The target was a bacterial HEPN domain-containing protein.

Target sequence: MQEHERWINVAKEDLKVAKCLLPEELFSSVTYHCQQSAEKSLKGYLAFKKHEIIKTHDLTKLVGLCKFFDREFESIFSLAEQLNPFATRFRYPTEFDIPTQEDCEFAIKQSEKIMKFVLKKILETETSQMDIF

Starting minibinder: SRRARRRLLERMARRFYRAARRFIRRHGVDFSDDIYDGLEDVLQFLADNDDDPDDTDDEVFEDNVIFAYYFLYANGYEFSYDDMYDELEELYGQ

Predicted starting complex, target first:
Amino acid sequence: MQEHERWINVAKEDLKVAKCLLPEELFSSVTYHCQQSAEKSLKGYLAFKKHEIIKTHDLTKLVGLCKFFDREFESIFSLAEQLNPFATRFRYPTEFDIPTQEDCEFAIKQSEKIMKFVLKKILETETSQMDIF
Amino acid sequence: SRRARRRLLERMARRFYRAARRFIRRHGVDFSDDIYDGLEDVLQFLADNDDDPDDTDDEVFEDNVIFAYYFLYANGYEFSYDDMYDELEELYGQ
Repeated sequence: MQEHERWINVAKEDLKVAKCLLPEELFSSVTYHCQQSAEKSLKGYLAFKKHEIIKTHDLTKLVGLCKFFDREFESIFSLAEQLNPFATRFRYPTEFDIPTQEDCEFAIKQSEKIMKFVLKKILETETSQMDIF
Repeated sequence: SRRARRRLLERMARRFYRAARRFIRRHGVDFSDDIYDGLEDVLQFLADNDDDPDDTDDEVFEDNVIFAYYFLYANGYEFSYDDMYDELEELYGQ
């Protein structure tokens, strides 16, 4: 199993966990796992392009790294910005930090969009490499 | 304060940029203004987008190394990450 496939597999697991936790109304955990899924999806792309050496949880930094290889990653920058707070807000309870069900549904959709975008880019690259043969 | 944090990140980025320019010279990377300007823009992007106030100085330094590494790789210059990290750390400490 290639390294990027391992990252994608754990990203899919985080998204599955988020969806399982939503009916349990564990909203902070739902949004946390959505952020984790997006983070691991982006790390999977970077591992696909280069050996992974990334120690950041910051989604906007990760999108910035991906843009070195494909400028179309700019199109998901706002999705990354919207998910970024869920990593830090989960760690420190505050009176304004409890996500709503709507926040969770939004985070799931945004995380799915990021994962789908990454998978599409990996597939496009693999298809182009096959054309060399 | 947030203003003091931002000034610290800007100072660290400028210090890192000076170390990175010396690294580039030592390793014969293209001296074109495009490479230097691109690297400076990348490091400014990092300083502008550090959303985690808990990042230590060492974590900020490593982020700068990671971004410089990928920037150079995307521009056709491949280095050992560990060797690049160690040399940049030495140059940054000067």

Every structure and binding outcome here came from computation rather than experiment.

The first mutant carried p.Phe67Glu, in the binder's third helix, where Phe67 had rested against target residues Lys61, Gly64, Leu65 and Phe68. Binding was modelled, and the result was a large loss relative to the parent sequence, meaning the best design so far. The mutant could not be placed reliably on the target, probably because a carboxylate was a poor substitute for a ring covering a largely nonpolar patch.

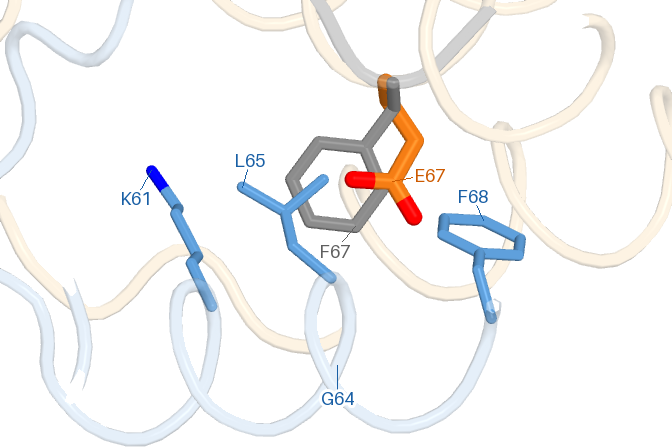
The p.Phe67Glu mutant laid onto the parent's pose, with the old side chain gray, the new one orange, and target Lys61, Gly64, Leu65 and Phe68 blue. Dashes in these pictures mark polar contacts in a single prediction; the text goes by what most predictions agree on, which may be fewer bonds.

The mutation p.Phe67His offered that same patch a different ring. Here's what it did to the binder: it sharply lowered predicted affinity. No dependable binding arrangement emerged. Histidine is smaller and more polar than phenylalanine, which suggested that aromatic character alone was not enough.

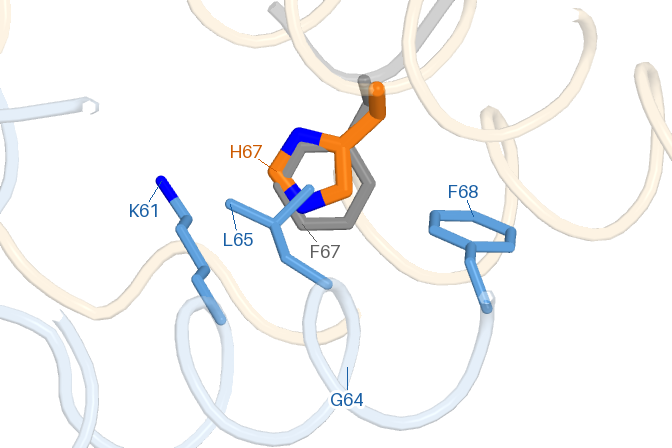
Binder p.Phe67His beside target Lys61, Gly64, Leu65 and Phe68.

In a binder loop, p.Glu78Ser replaced a glutamate that had no lasting contact with the target. It probably made no difference to predicted binding, and the parent sequence stayed. Serine found no regular partner either, so there seemed little to gain or lose.

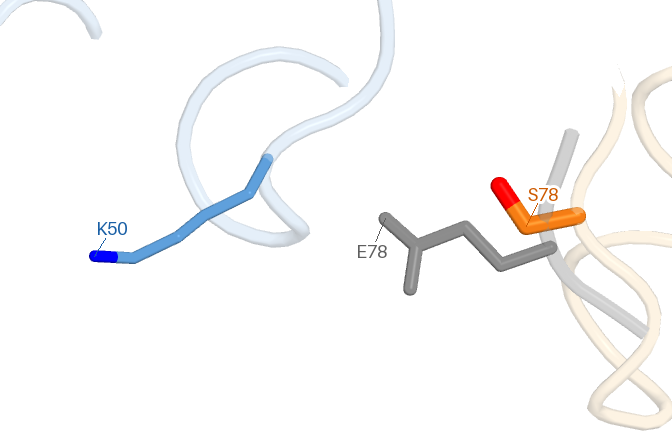
Binder p.Glu78Ser with target Lys50.

The next mutant combined p.Glu62Met and p.Tyr73Ile in the third helix. Glu62 had formed a salt bridge with target Lys55, and Tyr73 had leaned on target Phe69. Modelled binding came out level with the parent sequence, and neither mutation was kept. Met62 only grazed Lys55, while Ile73 met target His51. Either the old contacts mattered little or the new packing offset their loss.

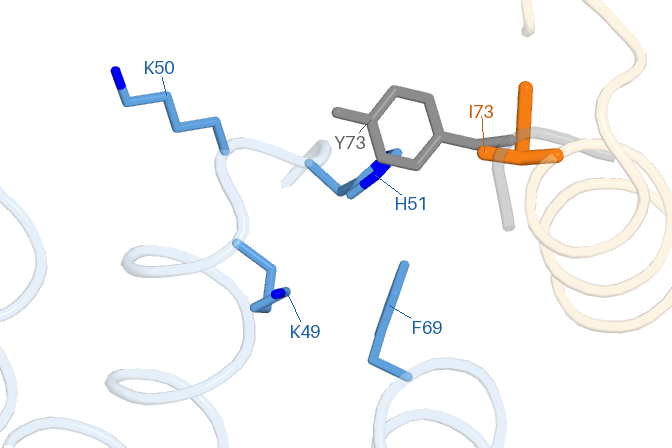
Binder p.Tyr73Ile among target Lys49, Lys50, His51 and Phe69.

Another pair, p.Tyr73Leu and p.Glu78Asp, changed the tyrosine beside target Phe69 and the unengaged loop glutamate. Together they left predicted affinity about where it was, and were set aside. Leu73 brushed Phe69 lightly, and Asp78 had no consistent contact. The binder apparently did not require a ring at position 73.

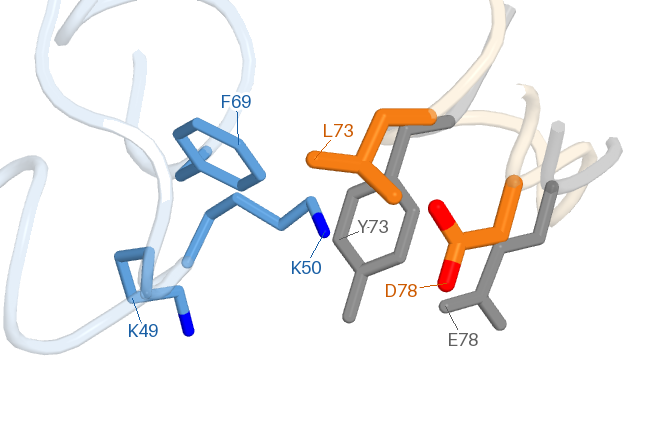
Binder p.Tyr73Leu and p.Glu78Asp with target Lys49, Lys50 and Phe69.

With p.Phe67Asp, a short acid replaced the ring lying across target Lys61, Gly64, Leu65 and Phe68. According to the prediction, it probably impaired binding severely. The complex had no trustworthy geometry. As with glutamate, any attraction to Lys61 seemed unable to repay the lost packing and the cost of drawing a charge out of water.

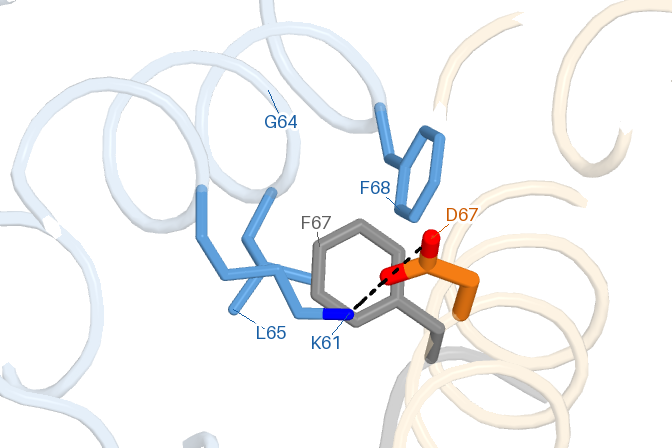
Binder p.Phe67Asp beside target Lys61, Gly64, Leu65 and Phe68.

Farther along the third helix, p.Ala74Leu enlarged an alanine that sat against target Phe68. When binding was computed, the result was a large loss relative to the parent sequence. The binder's placement became uncertain. Both side chains are nonpolar, so size was the likely problem: a space that suited a methyl group may have had no room for leucine.

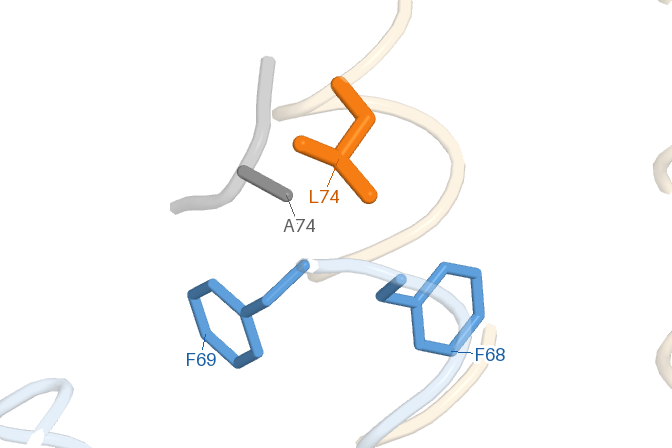
Binder p.Ala74Leu with target Phe68 and Phe69.

The mutation p.Tyr69Trp put a larger ring where the binder's third helix touched target Ile53. Here's what that did: it kept predicted affinity essentially unchanged, so tyrosine stayed. Trp69 lay against target His51 instead, suggesting that this position could trade one packing partner for another at little cost.

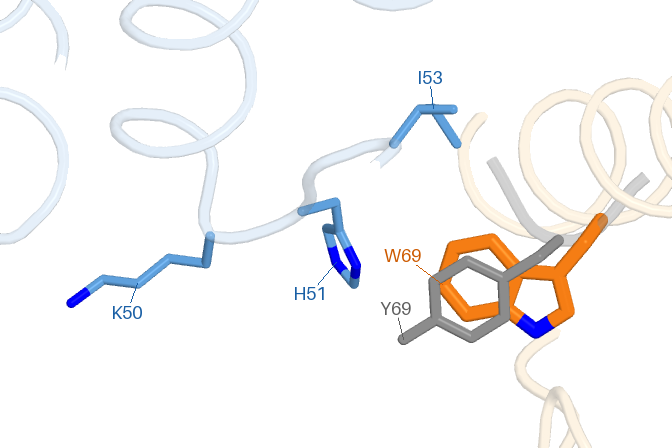
Binder p.Tyr69Trp near target Lys50, His51 and Ile53.

Next, p.Phe67Ser put a small, neutral side chain in place of the ring contacting target Lys61, Gly64, Leu65 and Phe68. It probably weakened binding, though the predicted drop was milder than with glutamate, aspartate or histidine. Again there was no reliable docking. Lost nonpolar packing could explain all these results, with serine perhaps easier to accommodate than a charged or bulkier polar group.

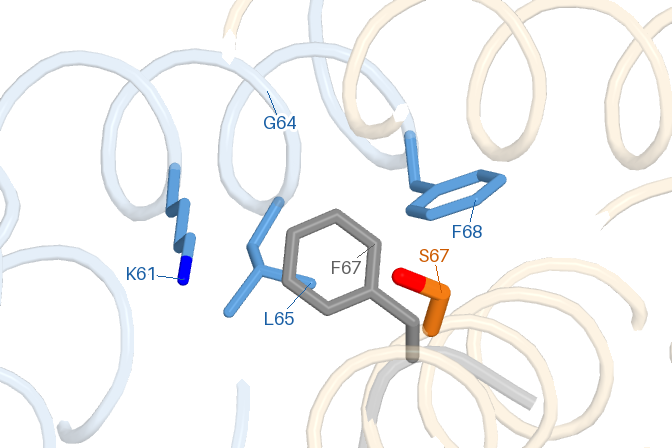
Binder p.Phe67Ser beside target Lys61, Gly64, Leu65 and Phe68.

A double mutant joined p.Asp51Ser to p.Phe67Asp. The binder's loop residue Asp51 had sat near the like charge of target Asp58, while Phe67 had covered the patch around target Gly64 and Leu65. Binding was modelled and fell far below that of the parent sequence, with no convincing placement. Any relief of charge repulsion evidently failed to rescue p.Phe67Asp, and the effect of p.Asp51Ser alone remained unknown.

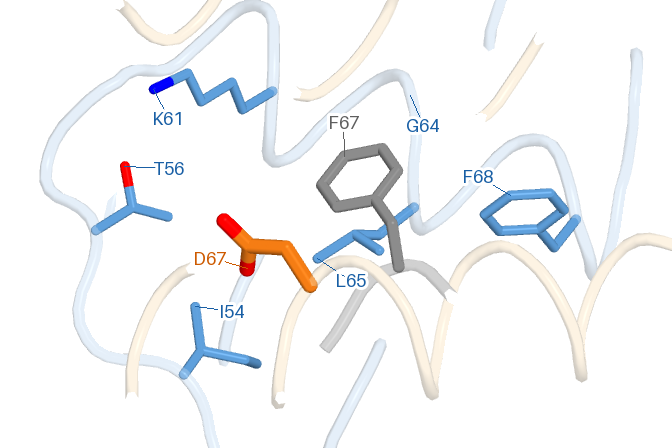
Binder p.Phe67Asp in the double mutant, laid onto the parent's pose, with target Ile54, Thr56, Lys61, Gly64, Leu65 and Phe68.

Then came p.Asn49His with p.Tyr73Leu. Asn49, in the second helix, had skimmed target Asp58, Thr60, Lys61 and Phe77, and Tyr73 had rested on target Phe69. The pair left predicted affinity roughly unchanged and was not carried forward. His49 settled against Phe77, but Leu73 scarcely reached Phe69, and binder Glu62 lost its packing and salt bridge with target Lys55. These shifts may have cancelled out.

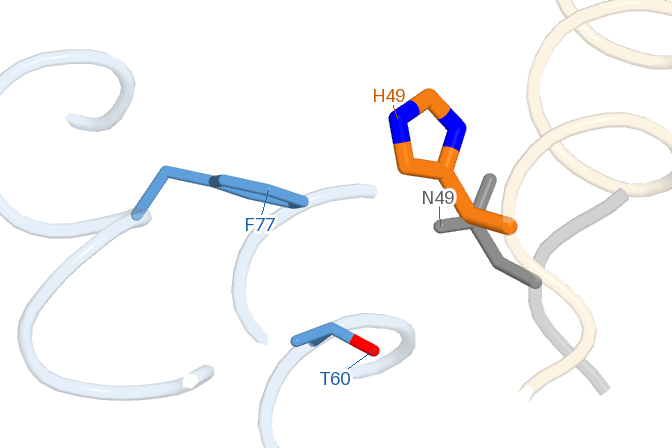
Binder p.Asn49His with target Thr60 and Phe77.

The mutations p.Ile35Gln and p.Asp55Gln arrived together. Ile35, in the second helix, had no persistent target contact, whereas the loop residue Asp55 had a salt bridge to target Lys61. The pair probably improved binding, as predicted, and this mutant became the parent sequence. Gln35 stayed off the interface, Gln55 only brushed Lys61, and binder Tyr70 gained packing against target Ile53. The contacts did not clearly explain the gain, and neither mutation could be credited alone.

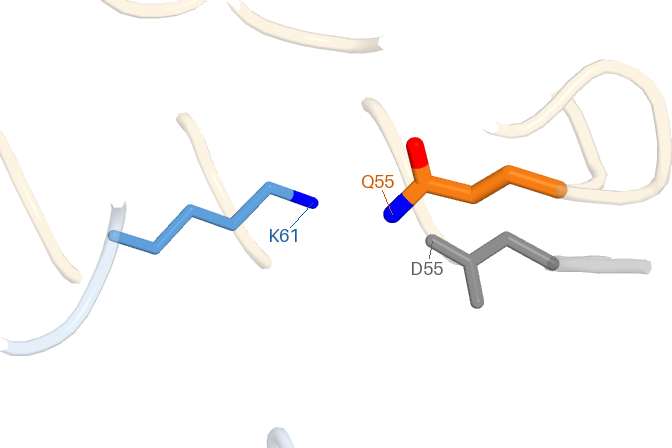
Binder p.Asp55Gln with target Lys61.

On this new background, p.Phe45Leu was paired with p.Tyr73Asp. Phe45, in the second helix, had pressed against target Gly64 and Phe77, and Tyr73 against target Lys50 and Phe69. The computed result for binding was a large loss relative to the parent sequence, leaving no credible arrangement to inspect. Leucine may have covered the surface over Gly64 less well, or aspartate may have been unwelcome beside Phe69, but the effects could not be separated.

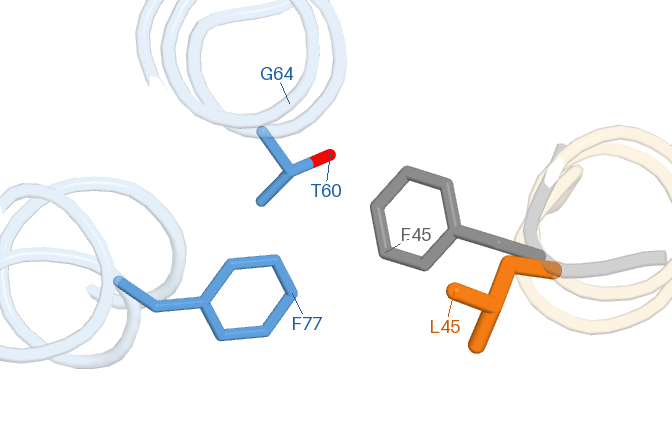
Binder p.Phe45Leu, with the mutant laid onto the parent's pose, near target Thr60, Gly64 and Phe77.

In the fourth helix, p.Tyr81Ala removed a ring that had touched target Ile53. Here's what it did to the binder: it lowered predicted affinity. Ala81 made no sustained contact, presumably because it was too short to reach, and tyrosine was retained.

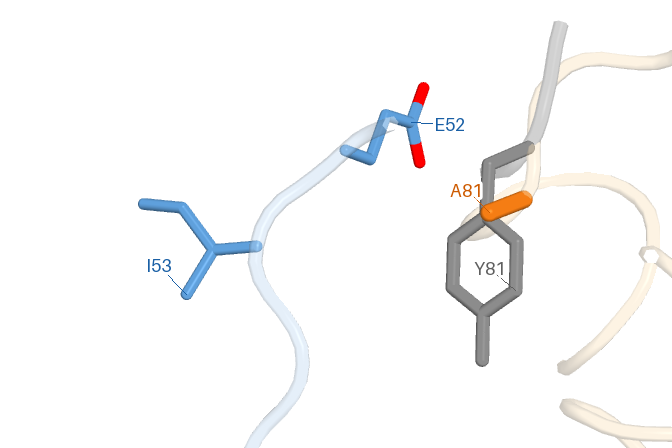
Binder p.Tyr81Ala with target Glu52 and Ile53.

Back in the third helix, p.Asp63Trp accompanied p.Phe67Leu. Asp63 had lain against target Lys61 and formed a salt bridge with it, while Phe67 had spanned that lysine and target Gly64, Leu65 and Phe68. The modelling indicated that the pair probably impaired binding badly, and it gave no secure placement. Losing the charge pair, adding a bulky indole or giving up the flat phenyl ring could each have contributed.

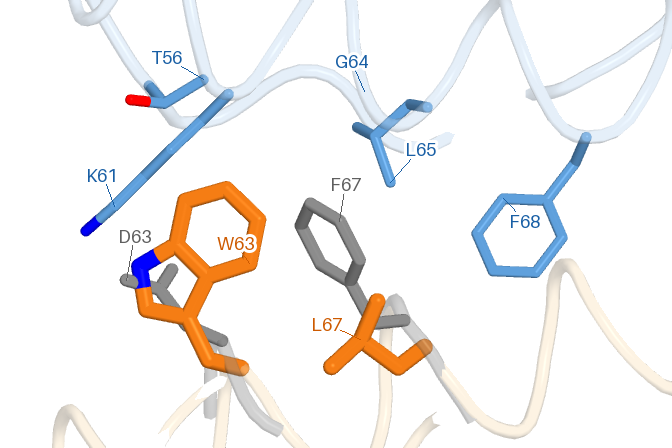
Binder p.Asp63Trp and p.Phe67Leu with target Thr56, Lys61, Gly64, Leu65 and Phe68.

The mutation p.Ile66Glu changed a third-helix residue nestled against target Ile54 and Leu65. Binding was evaluated, and the prediction was a steep loss against the parent sequence. The mutant had no well-defined position on the target. Those hydrocarbon side chains probably offered a carboxylate nothing to replace the water it would have to shed.

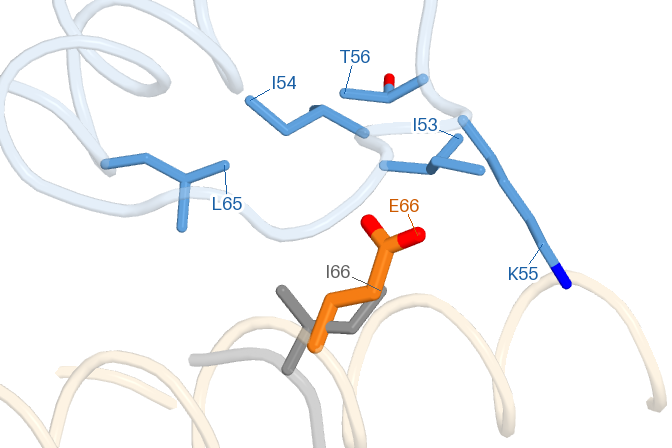
Binder p.Ile66Glu among target Ile53, Ile54, Lys55, Thr56 and Leu65.

In the second helix, p.Ala47Val enlarged a residue with no regular target contact. It raised predicted affinity, and valine joined the parent sequence. Val47 did not engage the target either, and a salt bridge between binder Asp50 and target Lys61 disappeared. The contacts did not account for the gain, although better packing within the binder was one possibility.

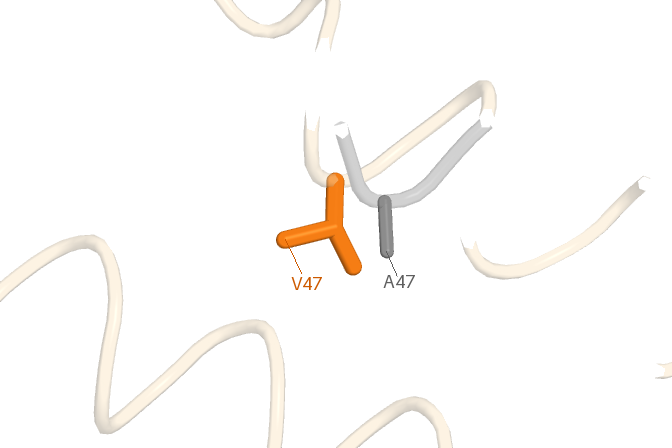
Binder p.Ala47Val, with no target residue close enough to draw.

In the same helix, p.Val42Ala trimmed a side chain that rested on target Phe68. It probably improved binding, by a large predicted margin, and was carried into the parent sequence. Ala42 still touched Phe68, and new packing appeared between binder Phe45 and target Thr60, binder Tyr70 and target Ile54, and binder Tyr73 and target Lys50. Meanwhile, binder Gln55 lost a hydrogen bond to target Lys61, and binder Tyr81 left target Ile53. The smaller side chain may have let the second and third helices seat more closely.

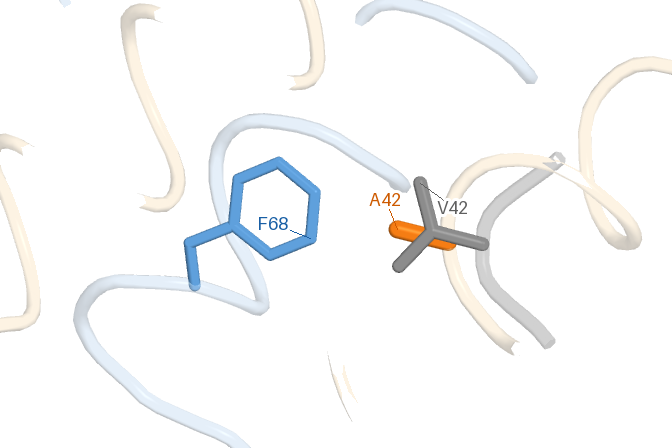
Binder p.Val42Ala with target Phe68.

The mutations p.Phe71Tyr and p.Tyr73Glu altered two rings in the third helix. Phe71 had contacted target Phe68, and Tyr73 target Lys50 and Phe69. Modelled binding showed a loss relative to the parent sequence, so both were dropped. Tyr71 still met Phe68, while Glu73 kept only Phe69. Binder Tyr70 gained contact with target Leu46, and binder Tyr69 lost its hydrogen bond to target Glu52. Added polarity beside the target's phenylalanines was a plausible cause, though either mutation could have been responsible.

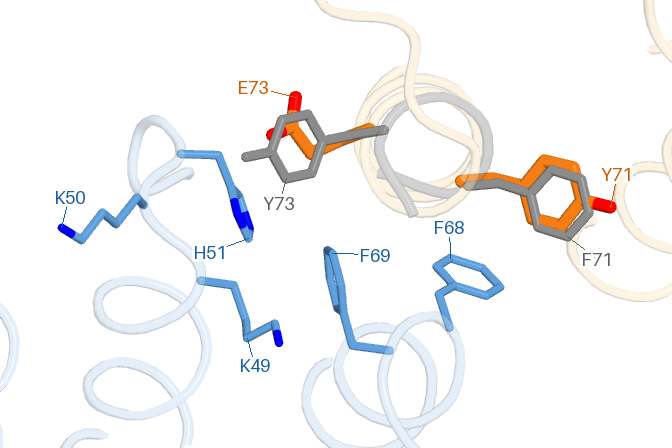
Binder p.Phe71Tyr and p.Tyr73Glu with target Lys49, Lys50, His51, Phe68 and Phe69.

The best design overall carried p.Ile35Gln, p.Val42Ala, p.Ala47Val and p.Asp55Gln. Its predicted binding was far better than the starting design's, and its interface was modelled with confidence.

Final sequence: SRRARRRLLERMARRFYRAARRFIRRHGVDFSDDQYDGLEDALQFLVDNDDDPDQTDDEVFEDNVIFAYYFLYANGYEFSYDDMYDELEELYGQ

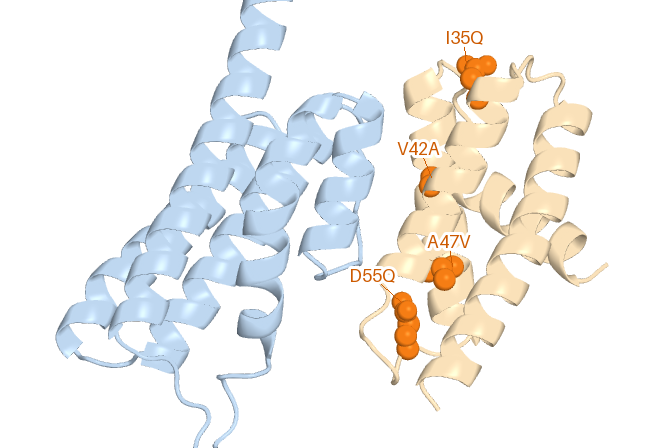
The whole final complex, with the target pale blue, the binder pale orange and the side chains that differ from the start as orange spheres.

For this target, the predictions favored a close-fitting nonpolar face over its Gly64, Leu65, Phe68, Phe69 and Phe77. The clearest preferences on the binder were phenylalanine at 67, where every polar or charged replacement fared worse, and a hydrophobic residue rather than an acid at 66. Binder Phe45, Tyr70 and Phe71 extended the aromatic face, although none was changed alone. Beside target Phe68, small side chains were preferred: alanine did far better than valine at binder position 42 and leucine at 74.

Around that core, the best model paired binder Asp63 with target Lys61 and binder Glu78 with target Lys50, while binder Tyr69 formed hydrogen bonds to target Lys50 and Glu52. This rim looked more forgiving in the starting design, which tolerated tryptophan at 69, leucine or isoleucine at 73, and serine or aspartate at 78. The predictions also favored keeping binder Val47 and the Gln35 and Gln55 pair, and supported Tyr81 at least while it reached target Ile53. They argued against charge in the nonpolar core, extra bulk at 42 or 74 and, less certainly because only double mutants tested it, an acid at 73.